Reading a minibinder interface on a phage tail protein

A tryptophan on a helix stands out at this site on a phage tail protein, a surface otherwise made largely of strands and loops.

Target sequence: MFKQVFLYDGIPYLAYKGEDGEYQYPEEAWTETPPPEGIYSPFFFNGNEWIGVTKEEWESNKVDENEEPRVPSDNEYMLAQAQMQVTKTANQLVKTQNEQAETLKEVTKKEQRMQVLEEQQANTMLELAKLKGE

Starting minibinder, 93 residues in four helices: SNLLKKKKEKLLRDLLKGQKKMEDAFREVERTGSPEALRNLLKERRKLAKEVAKKLKNAVSDDEKKSYEKVKEYVDEGQYNRALAKGFTIALN

This is the structural model for those sequences.
């Protein structure tokens, strides 16, 4: 079983459902939100929405497909590098968010242990008070 | 119907191979930042989109022909990511 997702640069990805029942998502940043109709390549997902060009802008800049592939123009190269930088930033954000979640789990565990220790201390103080009073 | 299902299964296996190539190419661009790696990524994307349009022609049912024509339209416009997304959806049916 497969699920279609989208890399932030707009490339679709087929995530396979593994033996454990979990989909095997790509390592790169991805979204379930498909690129909307009406935007044209080059487009990318900025974390919240898809950013792209109009059909008119695409048609004004497109190259004849009958010519051999060539070195990307400076504009194409610059845009692809910007898209790669967005992806790198998104990957770092996900890593940071995961580290923050792990830190929060550790803080919660320490708070719970502290509460248990405080209860034990209170019980010990009560037992000591009982012994002194009788 | 069984023949179309087998054609779609073969197409899906080919798509997964192309997906792996694009993923590897993407990681190489991320690792190196080189113009050569970027050219390879763009080349692999275009190649896969055209392959999907070619192979999907004989793998669609009558109900899917309108969607297939959209895949062809996207390839002709150079909208390869959209062609791939639509083609993947059809291949999963």
């Amino acid at each position: 079983m497969f699920k279609q997702v989208f890399l932030y640069d707009g490339i679709p990805y087929l995530a396979y459902k593994g033996e454990d029942g979990e989909y095997q998502y790509p390592e790169e940043a991805w979204t379930e939100t498909p690129p909307p109709e009406g935007i044209y390549s080059p487009f990318f997902f900025n974390g919240n929405e898809w950013i792209g060009v109009t059909k008119e802008e695409w048609e004004s800049n497109k190259v004849d497909e009958n010519e051999e592939p060539r070195v990307p123009s400076d504009n194409e190269y610059m845009l692809a590098q910007a898209q790669m930088q967005v992806t790198k930033t998104a990957n770092q954000l996900v890593k940071t968010q995961n580290e923050q979640a792990e830190t929060l789990k550790e803080v919660t565990k320490k708070e719970q242990r502290m509460q248990v220790l405080e209860e034990q201390q209170a019980n010990t103080m009560l037992e000591l008070a009982k012994l002194k009073g009788e | 119907s069984n023949l179309l299902k087998k054609k779609k299964e073969k197409l899906l296996r080919d798509l997964l191979k192309g997906q792996k190539k694009m993923e590897d190419a993407f990681r190489e661009v991320e690792r190196t930042g080189s113009p050569e790696a970027l050219r390879n990524l763009l080349k692999e994307r275009r190649k896969l989109a055209k392959e999907v349009a070619k192979k999907l022609k004989n793998a669609v049912s009558d109900d899917e022909k309108k969607s297939y024509e959209k895949v062809k339209e996207y390839v002709d416009e150079g909208q390869y990511n959209r062609a791939l997304a639509k083609g993947f959806t059809i291949a999963l049916n």

All structures and outcomes here are computed, so each verdict reflects a predicted interface and not a measured affinity. Each step mutates the best binder so far, called the reference. Residues belong to the binder unless marked as the target's.

What do Leu12Tyr in helix 1 and Asn81Ser in helix 4 do together? The pair scores below the reference. Leu12 grazes target Leu14, while Asn81 hydrogen-bonds to the backbone of target Asp9 and Gly10. Serine may be too short for those bonds, but the variant has no reliable pose, and neither mutation can be blamed alone.

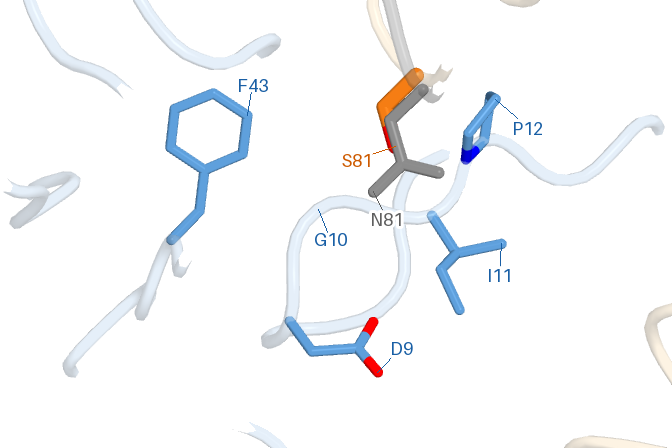
Asn81Ser, with the old side chain gray, the new one orange, and target Asp9, Gly10, Ile11, Pro12 and Phe43 blue. The close-ups each come from a single predicted structure, whose polar contacts are dashed; some don't hold up in repeat predictions, and the text doesn't count them.

How does Gln79Trp, in the loop before helix 4, fare? It scores about level with the reference and is not kept. Glutamine rests against target Tyr40 and hydrogen-bonds to target Ser41. Tryptophan gives up the bonds but lies against target Tyr40 and Trp58, so aromatic packing may compensate.

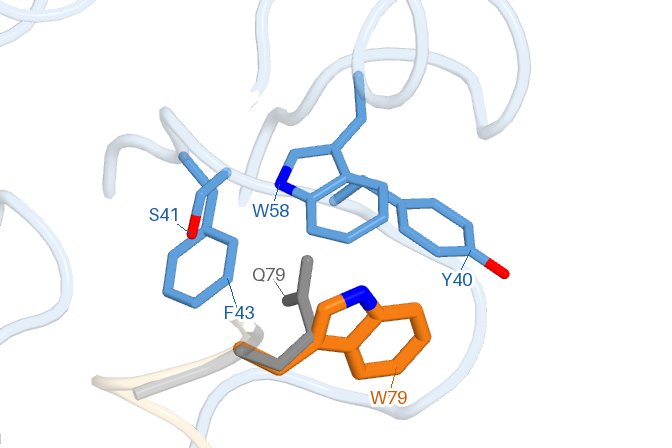
Gln79Trp beside target Tyr40, Ser41, Phe43 and Trp58.

What follows from Arg82Pro in helix 4? It is computed to be strongly unfavorable. Arginine bonds to the backbone of target Pro36 and Ile39 and touches target Phe43. Proline cannot donate such bonds and may distort the helix, which could explain why no dependable pose emerges.

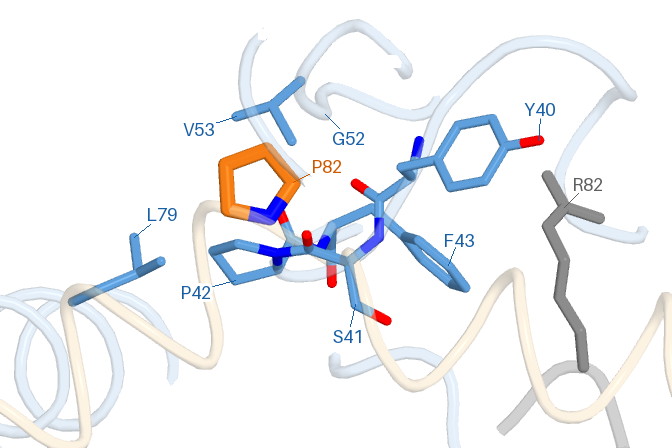
Arg82Pro, overlaid on the earlier pose, near target Tyr40, Ser41 and Phe43.

Does Arg27Lys in helix 1 change the prediction? It makes little difference, and arginine stays. Arginine forms salt bridges with target Glu27 and Glu28, whereas lysine keeps only the former. A positive charge near this acidic pair may be sufficient.

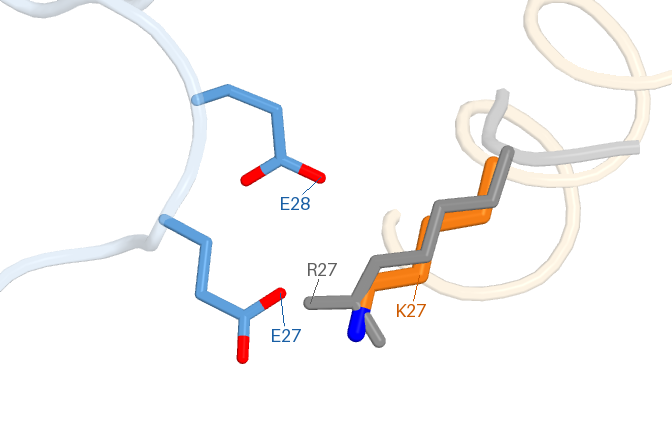
Arg27Lys with target Glu27 and Glu28.

What happens with Tyr80Ala and Leu92Pro, both in helix 4? They come out far behind in the prediction, with no trustworthy pose. Tyr80 hydrogen-bonds to target Glu65, and Leu92 covers target Phe2 and Leu14. Losing either contact, or disturbing the helix with proline, could be responsible.

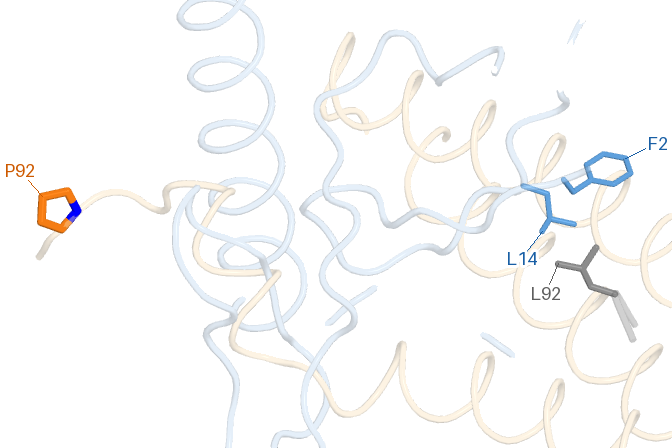
Leu92Pro, overlaid on the earlier pose, with target Phe2 and Leu14.

How does Phe88Leu in helix 4 compare? It scores below the reference, and its placement is uncertain. The phenylalanine ring spans target Gln4, Pro12 and Leu14. Leucine is also hydrophobic, but probably covers too little of this patch.

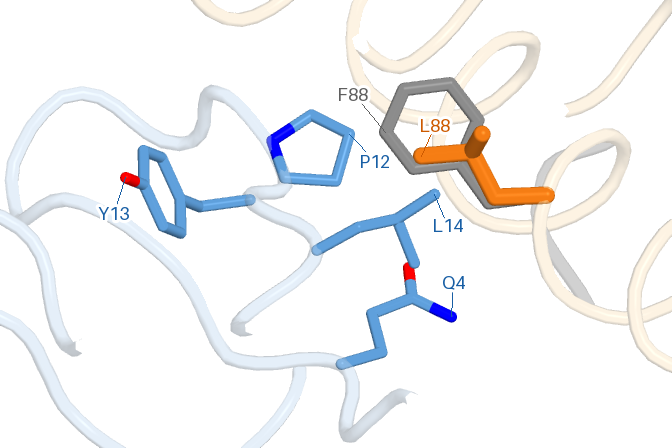
Phe88Leu, overlaid on the earlier pose, with target Gln4, Pro12, Tyr13 and Leu14.

What is the effect of Thr89Ser in helix 4? Predicted affinity is about unchanged, so threonine remains. Its hydrogen bond to target Gln4 dwindles to a glancing contact with serine. New bonds elsewhere, to target Asn91 and Glu37, may offset the loss.

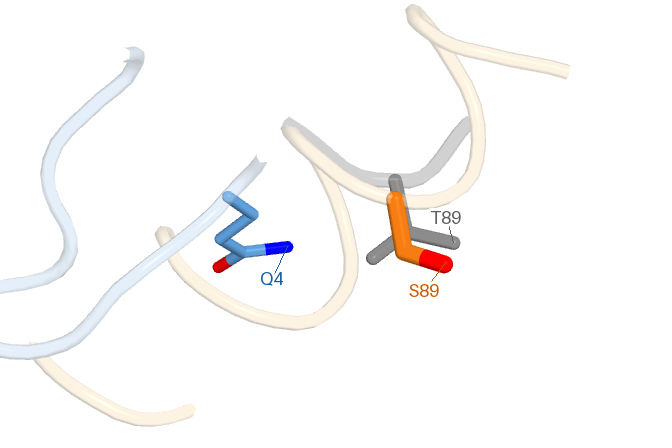
Thr89Ser beside target Gln4.

Where does Lys50Phe in helix 2 land? It roughly ties the reference and is set aside. Lysine forms a salt bridge with target Glu65, while phenylalanine finds no lasting partner, suggesting that this bridge contributes little.

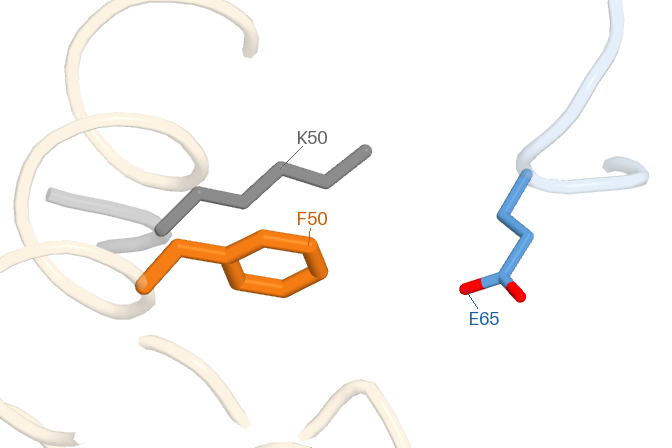
Lys50Phe with target Glu65.

What does Gly78Glu do in the loop before helix 4? Predicted affinity is much lower, and the pose is unresolved. Glycine only brushes target Trp58, so its contacts do not explain the drop. The turn may need glycine's flexibility or small size.

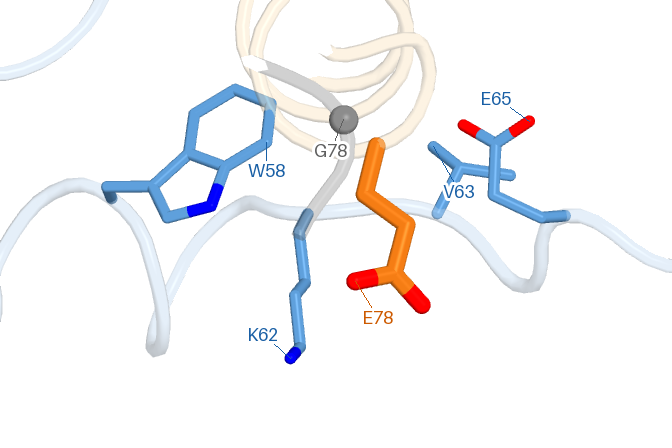
Gly78Glu, overlaid on the earlier pose, near target Trp58, Lys62 and Glu65.

How does Arg82Asn in helix 4 perform? It comes out far ahead in the prediction and becomes the reference. Asparagine keeps the backbone bond to target Ile39 and the contact with target Phe43, but drops the bond to target Pro36. The binder shifts: Glu73 pairs with target Lys55, and Tyr74 and Glu77 engage target Tyr40, while some other contacts, including the Lys50 bridge, disappear. A shorter side chain that still donates a hydrogen bond plausibly lets helix 3 settle against the target.

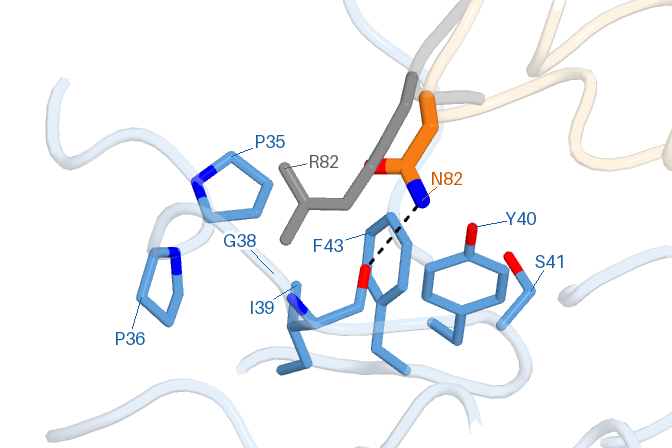
Arg82Asn among target Pro36, Ile39, Tyr40 and Phe43.

What about Asp24Lys in helix 1 with Gln79Asp in the loop? The pair scores far below the reference and cannot be placed reliably. Asp24 has no regular partner, whereas Gln79 now touches target Tyr40 and Trp58 and still bonds to target Ser41. A short, charged aspartate may suit those aromatic neighbors poorly, though its effect is not isolated.

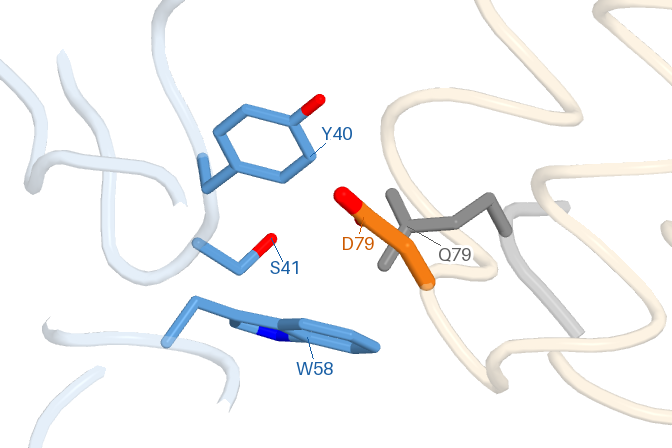
Gln79Asp with target Tyr40, Ser41 and Trp58.

Does Glu36Lys in helix 2 matter? It is computed to be about neutral and is not adopted. Neither side chain makes steady contact with the target, which probably explains the indifference to charge.

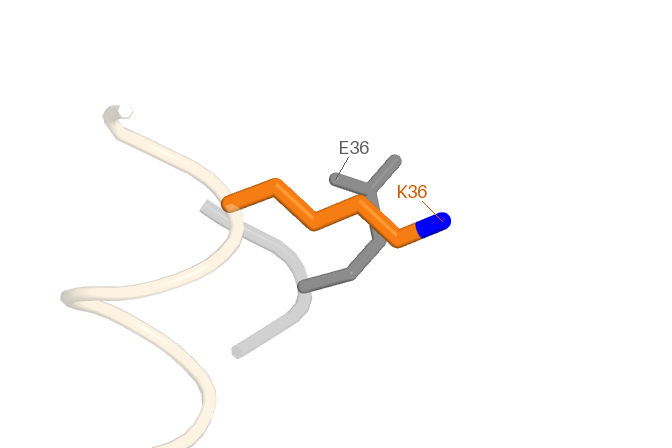
Glu36Lys, with no target residue near enough to draw.

How do Leu12Val in helix 1 and Leu92Tyr in helix 4 fare? Together they are computed to be very unfavorable, leaving the pose in doubt. Both leucines sit against target Phe2 and Leu14. Valine may fall short of this patch, or tyrosine may crowd it.

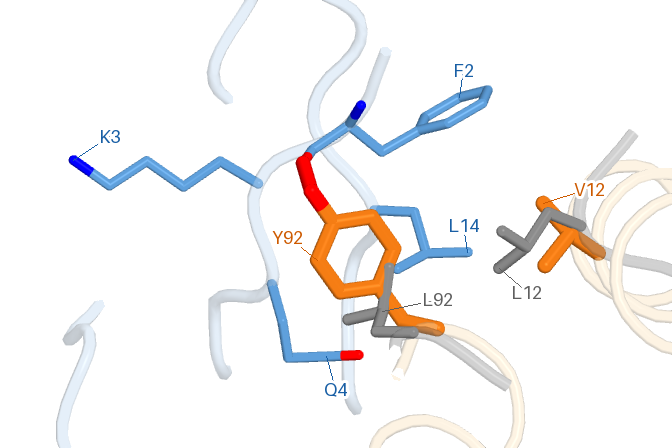
Leu92Tyr and Leu12Val around target Phe2, Lys3, Gln4 and Leu14.

What comes of Asn81Phe in helix 4? Predicted affinity is far lower, with no convincing pose. Asparagine bonds to the backbone of target Gly10 and nestles against target Ile11 and Phe43. Phenylalanine cannot make that bond and is probably too bulky. With the earlier serine variant, this suggests that both length and polarity matter.

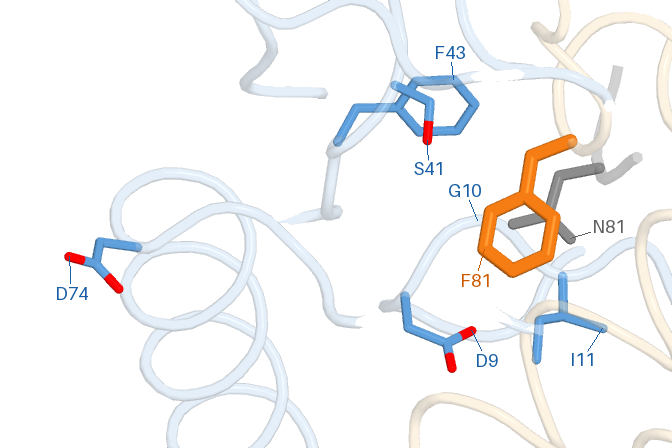
Asn81Phe near target Asp9, Gly10, Ile11 and Phe43.

What does Leu41Phe in helix 2 do? It scores above the reference and is carried forward. Leucine has no stable contact with the target, but phenylalanine reaches target Ile11. The larger ring likely fills a hydrophobic gap.

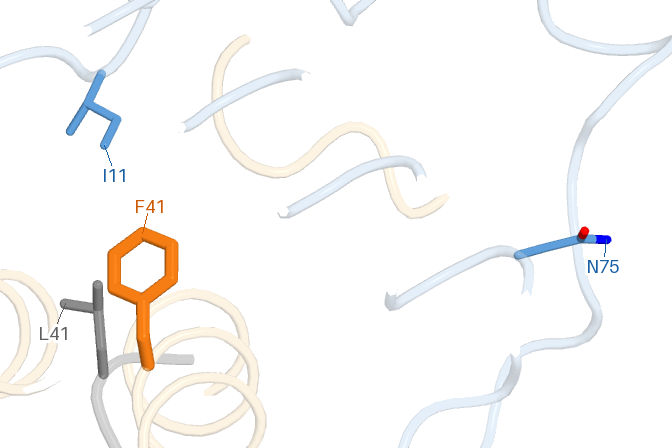
Leu41Phe with target Ile11 and Asn75.

How do Glu23Met and Glu30Lys in helix 1 compare? Predicted affinity is higher, and both join the reference. Each glutamate lies near the negative charge of target Glu28. Met23 trades a hydrogen bond to target Tyr13 for packing against target Leu7 and Tyr13, while Lys30 only skims target Glu28. Phe26 also gains contact with target Leu7 and Asp9. Reduced repulsion and added packing may both help, but the credit cannot be divided.

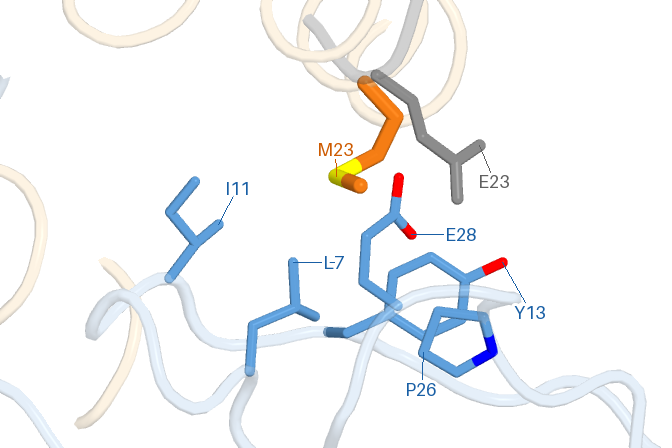
Glu23Met among target Leu7, Tyr13 and Glu28.

What follows from Arg13Leu in helix 1 and Glu77Asp in helix 3? The pair scores about even with the reference and is not retained. Leu13 keeps arginine's contact with target Phe2 and adds target Tyr16. In a shifted pose, Asp77 still touches target Trp58 but loses glutamate's links to target Tyr40 and Lys55, along with its closeness to the like charge of target Glu59. Gains and losses may cancel.

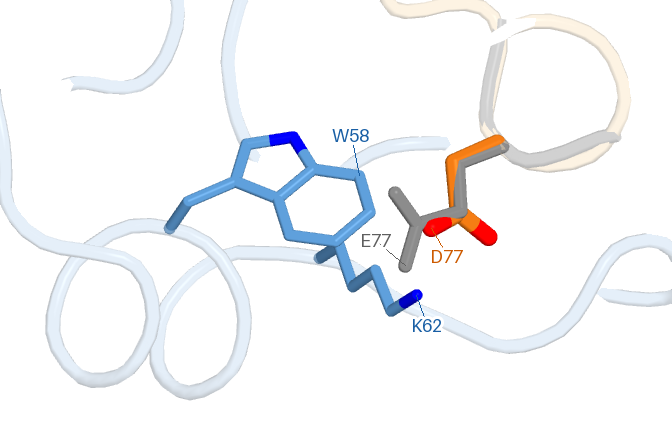
Glu77Asp, with the old binder overlaid on the new pose, near target Trp58 and Lys62.

Where do Leu15Ala in helix 1 and Asp76Glu in helix 3 leave the design? The prediction hardly moves, and the reference stands. Alanine nearly loses leucine's contact with target Leu14, and neither acid at position 76 engages the target. Leu15 seems to be a minor contributor.

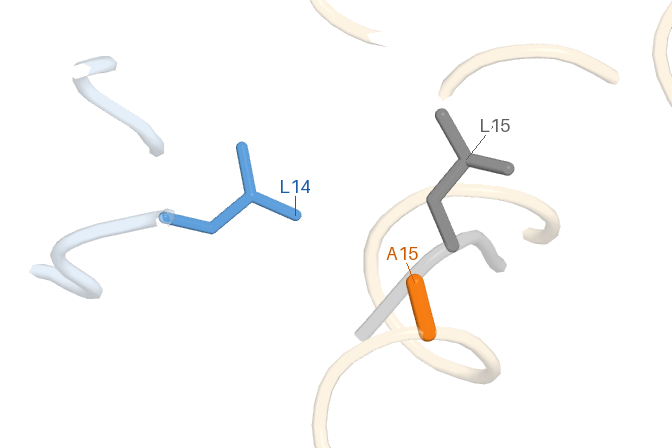
Leu15Ala beside target Leu14.

What happens with Gln79Val in the loop and Lys86Asn in helix 4? They come out behind in the prediction. Valine keeps contact with target Tyr40 and Trp58 but lacks glutamine's bonds to target Ser41, and Asn86 gives up a salt bridge to target Glu37. The pose also shifts, taking Asn82 off target Phe43. Any of these losses could contribute.

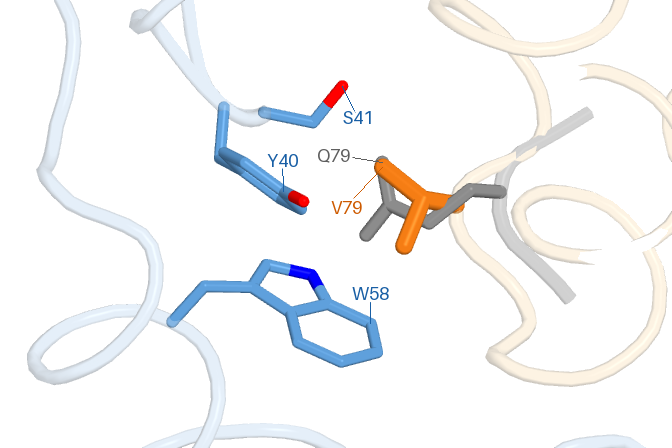
Gln79Val with target Tyr40, Ser41 and Trp58.

The best design carries Glu23Met, Glu30Lys, Leu41Phe and Arg82Asn. It scores far above the start, with a confidently predicted interface.

Final sequence: SNLLKKKKEKLLRDLLKGQKKMMDAFREVKRTGSPEALRNFLKERRKLAKEVAKKLKNAVSDDEKKSYEKVKEYVDEGQYNNALAKGFTIALN

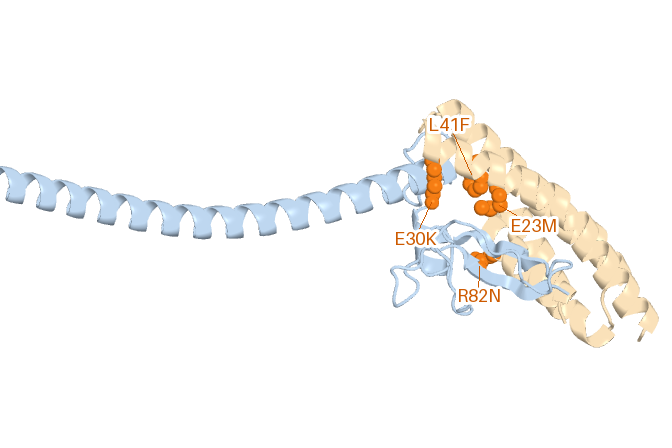
The final complex, with the target pale blue, the binder pale orange and the side chains changed from the start as orange spheres.

The predictions favor a binder that covers the target's hydrophobic strands and nearby loop: Leu12 and Leu92 on target Phe2 and Leu14, Phe88 over target Pro12, Phe41 at target Ile11, and Met23 against target Leu7 and Tyr13. They also favor compact hydrogen-bond donors, Asn81 and Asn82, facing the target backbone at Gly10 and Ile39. Beside target Tyr40 and Trp58, glycine suits position 78, and glutamine or tryptophan suits 79. Near target Glu27 and Glu28, neutral or positive side chains appear preferable to acids.

The predictions disfavor proline at 82, phenylalanine at 81, glutamate at 78 and leucine at 88. On the less direct evidence of paired mutations, they also argue against aspartate or valine at 79 and against replacing the leucines at 12 and 92.